Target, a KTSC domain-containing protein from Borreliaceae: METLTISNELSKISQVGYDSSVSELSVFFKDGRAYKYFKIEPRHFSVISKLIEDKRSVGKYLTENIFNKYDQEKL

Starting antibody Fv (heavy chain H: and light chain L:, each numbered sequentially): VH: QVQLVQSGAEVKKPGASVKVSCKASGYTFTDIFIHWVRQAPGQGLEWMGRINFNSGRTKYAPRLQDRVTMTRDTSTSTVYMELSSLRSEDTAVYYCARLEVKEEDYWGQGTTVTVSS VL: DVVMTQSPLSLPVTLGQPASISCKSSQSFDGPDGDFYVNWFQQRPGQSPRRLIYWVDDRDSGVPDRFSGSGSGTDFTLKISRVEAEDVGVYYCMQLLLGTATFGQGTRLEIK

A model of the two together, with the target as the first chain:
């Protein structure tokens, strides 16, 4: 699983991971919560990577494109 | 160009069940929740639950979870909501909807279900 | 469970005058980056609901600029700067969280 660290101190998210072998996205929160999302196309992780590089909101992207569109499992 | 088209009005007796269909057309939907929302006469909107069209996984409002079942048929791009053990207070307009945080919302035209003796 | 509470529930307004609708969330609800998301819907008589506002204050395409949203924390407001006859209907605030939609009770706007 490839992981990306969110360096924005105001974000509640600490890391985002992607397992390309099963197309699963993991989201890790600073308070210890973690969730896995299923059937996530690789392009979402590519967009998240670019958002981090550009210092733009990952949480907004996740809310618009992931959290309310895909099945989740609490980790 | 996305459209949600629902089945026609239903009249039911208390204790019966009703199954409302909602057919999607336009683009092929991947990874999409279809929500069901109802509205009793003169009342507000009540969320009933949602189904993931691709996986078939559901989440129901706690007040309804023992009476509501949502299913889908991917070959016909159709979702179904079935409500059992009908009561007069289940008289409402039932909507299917694609609800989004930012992207465009889509609502079906509504299906009137009347429960009377 | 999140509860969205609207006030007033009935809002008679004179044409051309402003209107203001309040929505309170039972939970403090900033998103994962501290952003707030509340959407506002209009339901005209005999029609399906229509979204007006997303992300608290962003207008949907085709929505007149007399509609505006604001708020943060648990308190959100929809304003109509000059009410017109076509604005008659019921207005709902809504939060979509983890695939669950929660609506306010609705505010019925009428022309007096």
């Amino acid at each position: 699983m490839e992981t990306l660290t969110i360096s924005n101190e105001l974000s509640k998210i600490s890391q985002v991971g992607y397992d390309s072998s099963v197309s699963e996205l993991s989201v890790f929160f600073k308070d210890g919560r973690a969730y896995k999302y299923f059937k996530i196309e690789p392009r979402h992780f590519s967009v998240i990577s670019k958002l981090i590089e550009d210092k733009r909101s990952v949480g907004k992207y996740l809310t618009e494109n992931i959290f309310n569109k895909y099945d989740q499992e609490k980790l | 160009q996305v459209q949600l088209v629902q089945s026609g009005a239903e009249v039911k007796k208390p204790g019966a069940s009703v199954k409302v269909s909602c057919k999607a057309s336009g683009y092929t939907f991947t990874d999409i929740f279809i929500h069901w929302v109802r509205q009793a006469p003169g009342q507000g909107l009540e969320w009933m639950g949602r189904i993931n069209f691709n996986s078939g996984r559901t989440k129901y409002a706690p007040r309804l979870q023992d009476r509501v079942t949502m299913t889908r048929d991917t070959s016909t791009s159709t979702v179904y909501m079935e409500l059992s053990s009908l009561r007069s207070e289940d008289t409402a307009v039932y909507y299917c909807a694609r609800l989004e945080v930012k992207e465009e919302d889509y609502w079906g035209q509504g299906t009137t279900v009347t429960v009377s003796s | 469970d999140v509860v969205m509470t609207q006030s007033p529930l009935s809002l008679p307004v004179t044409l051309g005058q402003p209107a203001s609708i309040s929505c309170k969330s039972s939970q403090s609800f900033d998103g994962p980056d501290g952003d707030f998301y509340v959407n506002w819907f209009q339901q005209r008589p005999g029609q399906s609901p229509r979204r007006l506002i997303y992300w608290v204050d962003d207008r949907d395409s085709g929505v007149p600029d007399r509609f505006s949203g604001s708020g943060s924390g648990t308190d959100f407001t929809l304003k109509i700067s000059r009410v017109e006859a076509e604005d008659v209907g019921v207005y709902y605030c809504m939060q979509l969280l983890l695939g669950t939609a929660t609506f306010g009770q609705g505010t019925r706007l009428e022309i007096k």

All structures and effects on binding described here were computed by a predictive model, not measured.

## Variant 1: H:V101A + L:L96N

H:V101 in CDR-H3 rested against target T63 and E64, and L:L96 in CDR-L3 against target N68 (target residues carry no prefix). The edits were predicted to diminish binding sharply. No reliable complex emerged, perhaps because both reduced nonpolar contact with this helical surface.

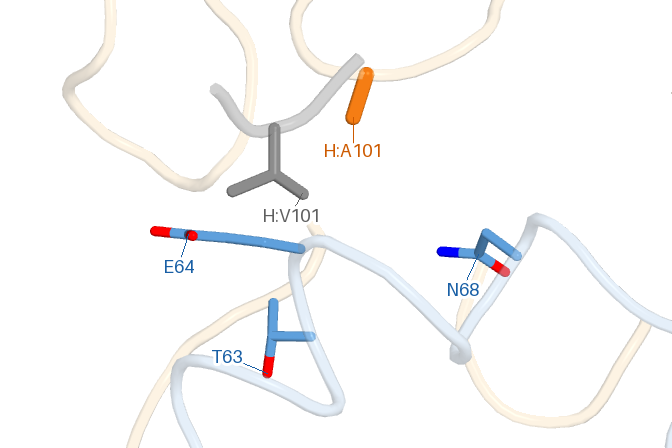
H:V101A near target T63, E64 and N68, with the old side chain gray, the new one orange and target residues blue. Each close-up shows one of several predicted models, with close polar atoms joined by dashes; the description keeps to bonds found in a majority of the models.

## Variant 2: H:N52I + H:R98Y + L:L96R

H:N52 in CDR-H2 hydrogen-bonded to D71, H:R98 sat near the like-charged K69, and L:L96 touched N68. The variant came out behind the starting design in the prediction. Its placement was uncertain, but isoleucine's inability to hydrogen-bond through its side chain may have contributed.

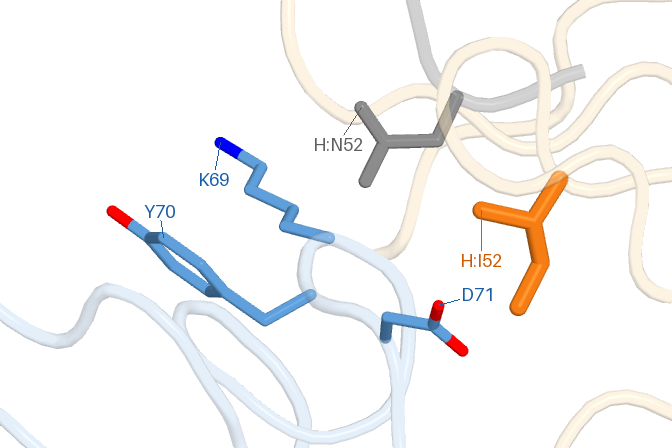
H:N52I near target K69, Y70 and D71.

## Variant 3: H:I32Y + L:G99Y

H:I32 in CDR-H1 grazed K69, while the backbone of L:G99 hydrogen-bonded to N68. The pair was computed to be unfavorable. No dependable pose resulted, so crowding by either new ring remained only a possibility.

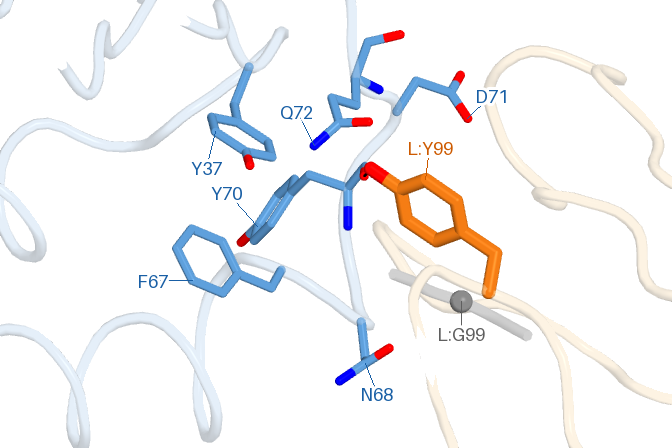
L:G99Y near target F67, N68 and Y70.

## Variant 4: H:V101K + H:K102I

Both CDR-H3 residues lay against E64, and H:V101 also reached T63. Swapping the order of nonpolar and charged side chains left the variant far behind in the prediction. The binding mode was unresolved; the long lysine may have been a poor substitute for compact valine.

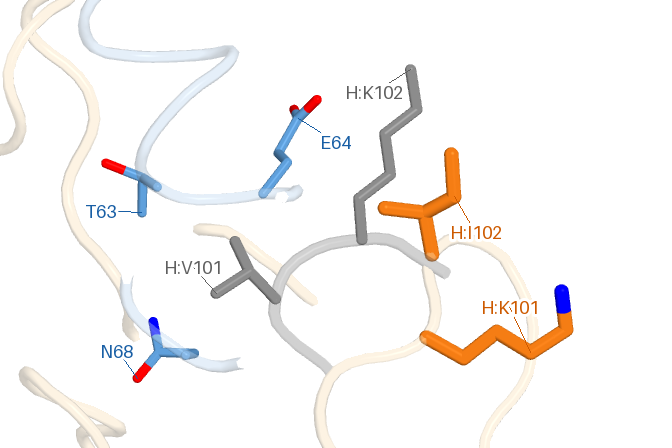
H:V101K + H:K102I, overlaid on the earlier pose, near target T63, E64 and N68.

## Variant 5: H:F33R + H:S55G + L:D30I

H:F33 covered N68, K69 and Y70, H:S55 hydrogen-bonded to D71, and L:D30 formed a salt bridge with K12. The combination was computed to be strongly unfavorable. It gave no trustworthy pose, plausibly because aromatic packing and polar partners were removed together.

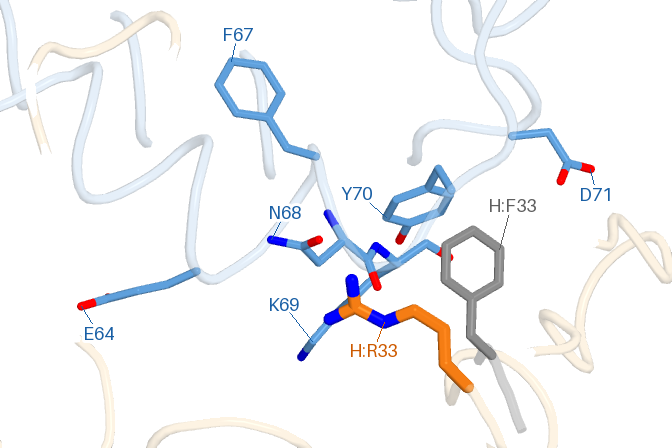
H:F33R, overlaid on the earlier pose, near target N68, K69 and Y70.

## Variant 6: L:P32G + L:L98F

L:P32 in CDR-L1 lay against I13, F29, G59 and F67 and shared a backbone hydrogen bond with K12. The backbone of L:L98 bonded to N68. These edits were predicted to boost binding greatly, and the variant replaced the starting design as the current lead.

L:G32 gave up the proline's packing but kept the K12 bond and added a backbone bond to S11. L:F98 retained the N68 bond and packed against F67, while H:R57 gained a bond to the Q72 backbone. Glycine may have let the loop settle as phenylalanine supplied aromatic contact, though neither edit was tested alone.

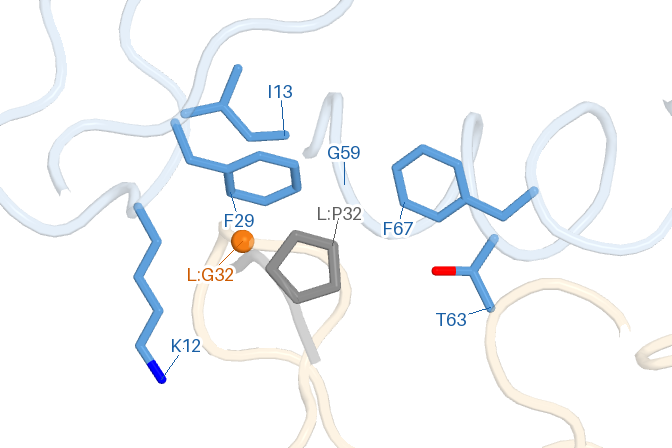
L:P32G near target K12, I13, F29 and F67.

## Variant 7: H:V101Q + L:F98V

In the current lead, H:V101 touched T63, E64 and N68, and L:F98 met F67 and N68. The variant came out far behind in the prediction. It could not be placed reliably; losing the ring, making H:V101 polar, or both could have been responsible.

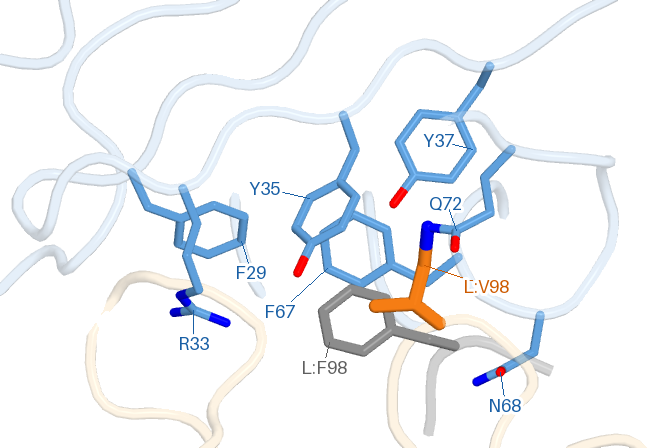
L:F98V near target F29, F67 and N68.

## Variant 8: H:V101P + L:G32P + L:F98G

The same two positions changed along with L:G32, whose backbone bonded to S11 and K12. Binding was predicted to diminish steeply. With no clear pose to inspect, constrained loops and the missing aromatic ring were only plausible causes.

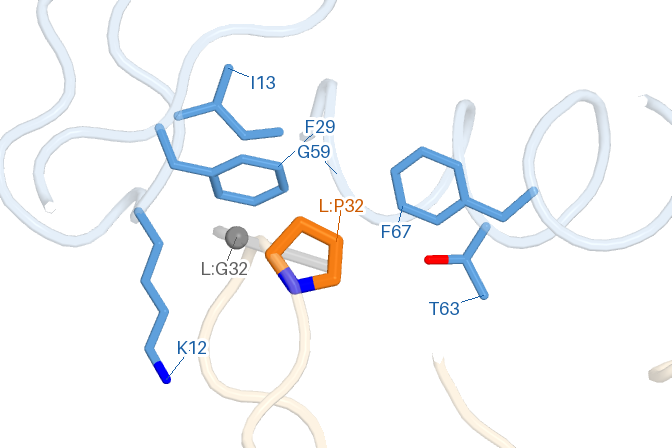
L:G32P near target K12, I13 and F67.

## Variant 9: L:G32P + L:L97V + L:F98G

L:G32 bonded to S11 and K12, the backbones of L:L97 and L:F98 bonded to N68, and the L:F98 ring met F67. The set was computed to be unfavorable.

Proline packed against I13, G59 and F67 but lacked the S11 bond. L:G98 kept only its backbone bond, L:V97 scarcely reached N68, and H:R57 released Q72. Restored proline packing apparently could not cover these losses.

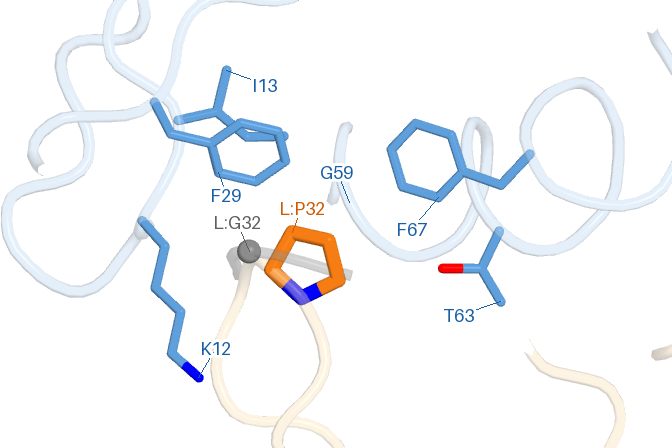
L:G32P near target I13, G59 and F67.

## Variant 10: L:D33K + L:L97S

L:D33 in CDR-L1 hydrogen-bonded to S11, S57 and the backbone of V58 and G59, while L:L97 bonded to N68. This variant fell behind in the prediction.

The lysine found no stable partner, and the serine only brushed N68. L:D30 and L:G32 also lost their bonds, although L:F98 gained contact with target F29. A site offering backbone NH groups probably suited a short acceptor better than a long cation.

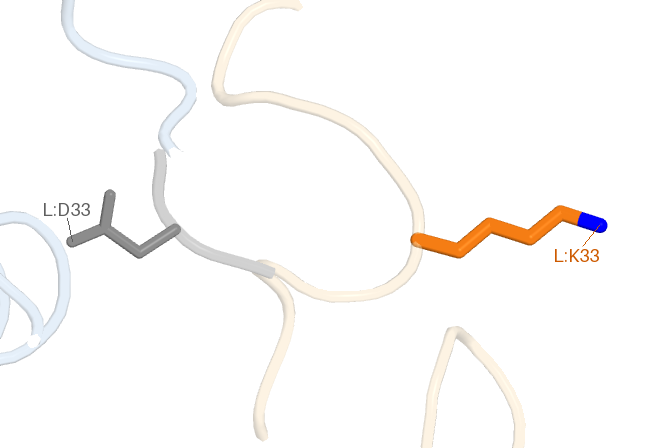
L:D33K, with the old binder overlaid on the new pose and no target residue close enough to draw.

## Variant 11: L:G31Y + L:G99I

L:G31 lightly touched I13, G59, T63 and F67, and the L:G99 backbone bonded to F67 and N68. Predicted binding was about unchanged, so the current lead stayed.

Tyrosine packed against target F29 and G59, and isoleucine against N68 and Y70, without the F67 bond. D71 gained a salt bridge from H:R50 but lost its bond to H:S55. Gains and losses seemingly cancelled.

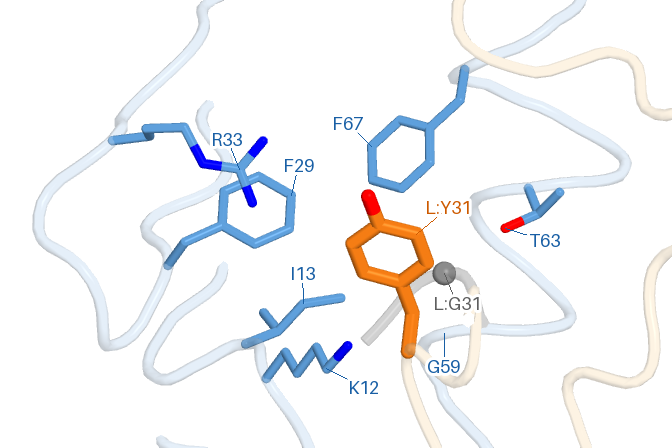
L:G31Y near target F29, G59 and F67.

## Variant 12: L:F29A + L:D35N + L:G99A

L:F29 skimmed T63 and F67, L:D35 hydrogen-bonded to S57, and L:G99 bonded to F67 and N68. The edits were computed to be highly unfavorable.

L:N35 kept its bond and H:K102 gained a salt bridge with E64, but L:A29 made no lasting contact. Backbone bonds from L:A99 to F67 and L:L96 to N68 were absent. These shifts hardly explained so large a drop; L:F29 may have supported the shape of CDR-L1.

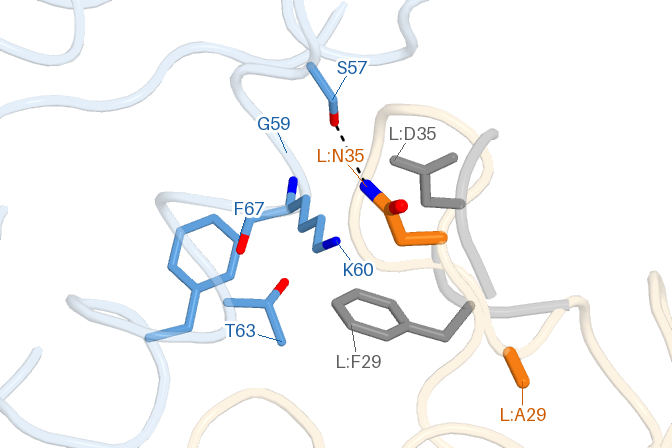
L:F29A + L:D35N near target S57, T63 and F67.

## Variant 13: H:I32Y + L:Y37Q

H:I32 made marginal contact with K69, and L:Y37 leaned on T63. The variant came out roughly level in the prediction and was not kept. Both contacts persisted, suggesting that T63 did not require an aromatic partner here.

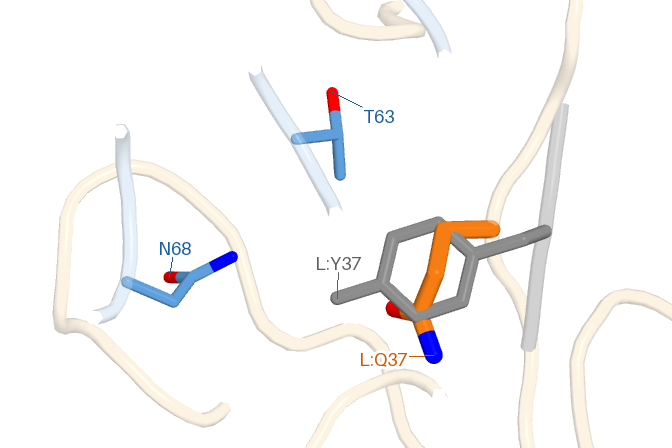
L:Y37Q near target T63 and N68.

## Variant 14: L:D33T + L:Y37D

L:D33 held its hydrogen-bond network with S11 and S57 through G59, and L:Y37 touched T63. Replacing both was predicted to diminish binding severely. No convincing complex formed. Neutral threonine probably could not reproduce the carboxylate's bonds, though the new charge at L:D37 may also have mattered.

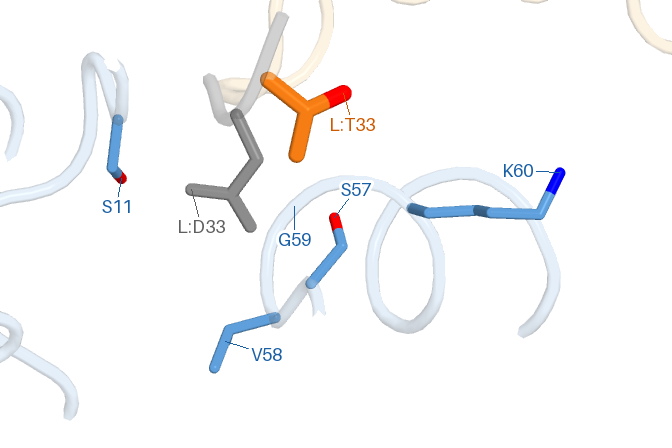
L:D33T near target S11, S57, V58 and G59.

## Variant 15: H:S55Y + L:G32W + L:D33Y

H:S55 bonded to D71, L:G32 to S11 and K12, and L:D33 to S11 and S57 through G59. The aromatic replacements came out far behind in the prediction.

L:W32 had no consistent contact, L:Y33 merely brushed target K12 and D31, and the L:D30 salt bridge disappeared. New heavy-chain contacts, including H:Y55 with K39 and H:R50 with D71, did not compensate. The large rings likely displaced CDR-L1.

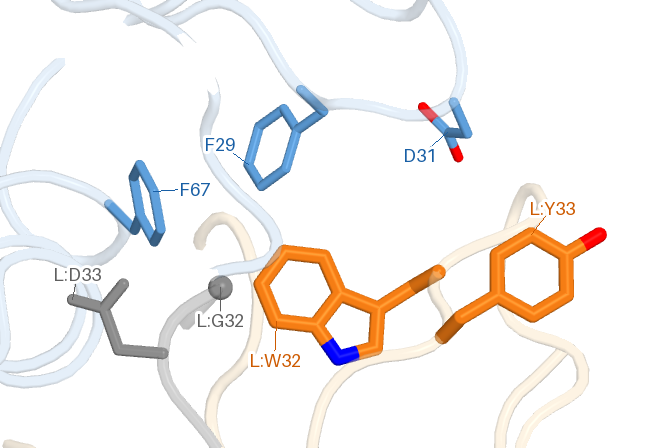
L:G32W + L:D33Y, with the old binder overlaid on the new pose, near target F29, D31 and F67.

## Variant 16: L:G31D + L:Y37P + L:G99A

L:G31 sat loosely by I13, G59, T63 and F67, L:Y37 touched T63, and L:G99 bonded to F67 and N68. The combination was predicted to boost binding and became the current lead.

L:D31 packed against G59 and hydrogen-bonded to the K60 backbone. L:A99 kept the N68 bond and traded the F67 bond for packing on N68. L:P37 scarcely reached T63, H:V101 left T63 and E64, and H:R57 lost its Q72 bond. Aspartate suits exposed NH groups at the start of a helix, which may have helped, but its share was not isolated.

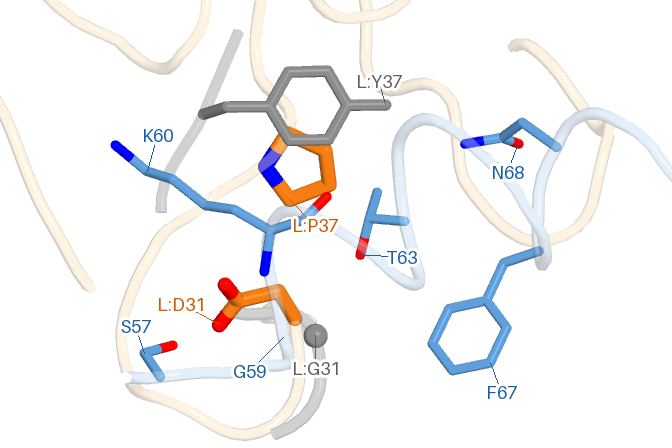
L:G31D + L:Y37P near target G59, K60 and T63.

## Variant 17: L:D35E + L:A99G

L:D35 now rested against K60, and L:A99 against N68. This pair was computed to be unfavorable and was dropped.

Glutamate formed a salt bridge with K60, glycine recovered the F67 bond, and H:V101 and L:P37 packed against T63. However, alanine's packing on N68 and that of L:D33 on G59 were lost. Close fit may have mattered more than the added bonds, though the contacts did not settle this.

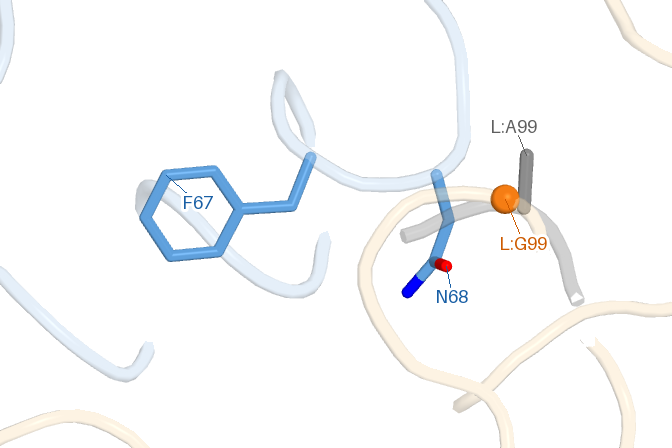
L:A99G near target F67 and N68.

## Final design and target preferences

Variant 16 was the best overall, far ahead of the start in the prediction and with a confidently modelled interface. It carried L:G31D + L:P32G + L:Y37P + L:L98F + L:G99A.

Final sequence: VH: QVQLVQSGAEVKKPGASVKVSCKASGYTFTDIFIHWVRQAPGQGLEWMGRINFNSGRTKYAPRLQDRVTMTRDTSTSTVYMELSSLRSEDTAVYYCARLEVKEEDYWGQGTTVTVSS VL: DVVMTQSPLSLPVTLGQPASISCKSSQSFDDGDGDFPVNWFQQRPGQSPRRLIYWVDDRDSGVPDRFSGSGSGTDFTLKISRVEAEDVGVYYCMQLLFATATFGQGTRLEIK

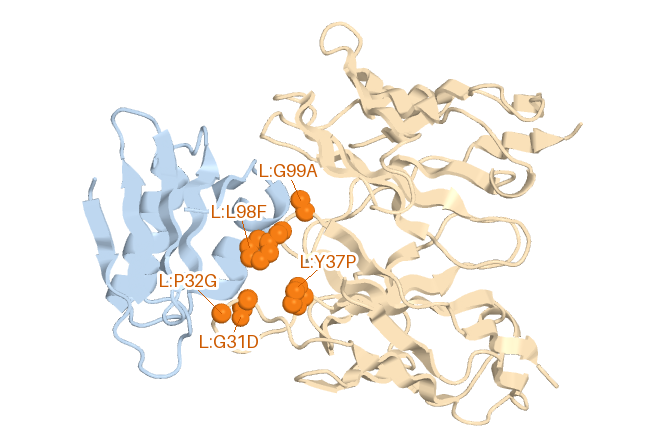
The final complex, with the target pale blue, the binder pale orange and side chains that differ from the start as orange spheres.

Because edits always came in groups, preferences at single positions remained inferences. The predictions favored a compact, acidic CDR-L1: L:D30 paired with K12, L:D31 and L:D33 accepting hydrogen bonds around the start of the target helix, and L:G32 between them. In CDR-L3 they favored backbone bonds to N68, aromatic L:F98 against F67, and small L:A99. L:W55 covered K60, T63 and E64. The unchanged heavy chain supplied aromatic H:F33 over N68 through Y70, polar H:N52 and H:S55 for D71, and acidic H:E100 and H:E103 for K69.

L:Y37 appeared replaceable, and an extra salt bridge did not guarantee a gain. The predictions disfavored combinations that replaced L:D33 or H:V101, put large rings at L:G32 and L:D33, or removed the ring of L:F29, L:F98 or H:F33.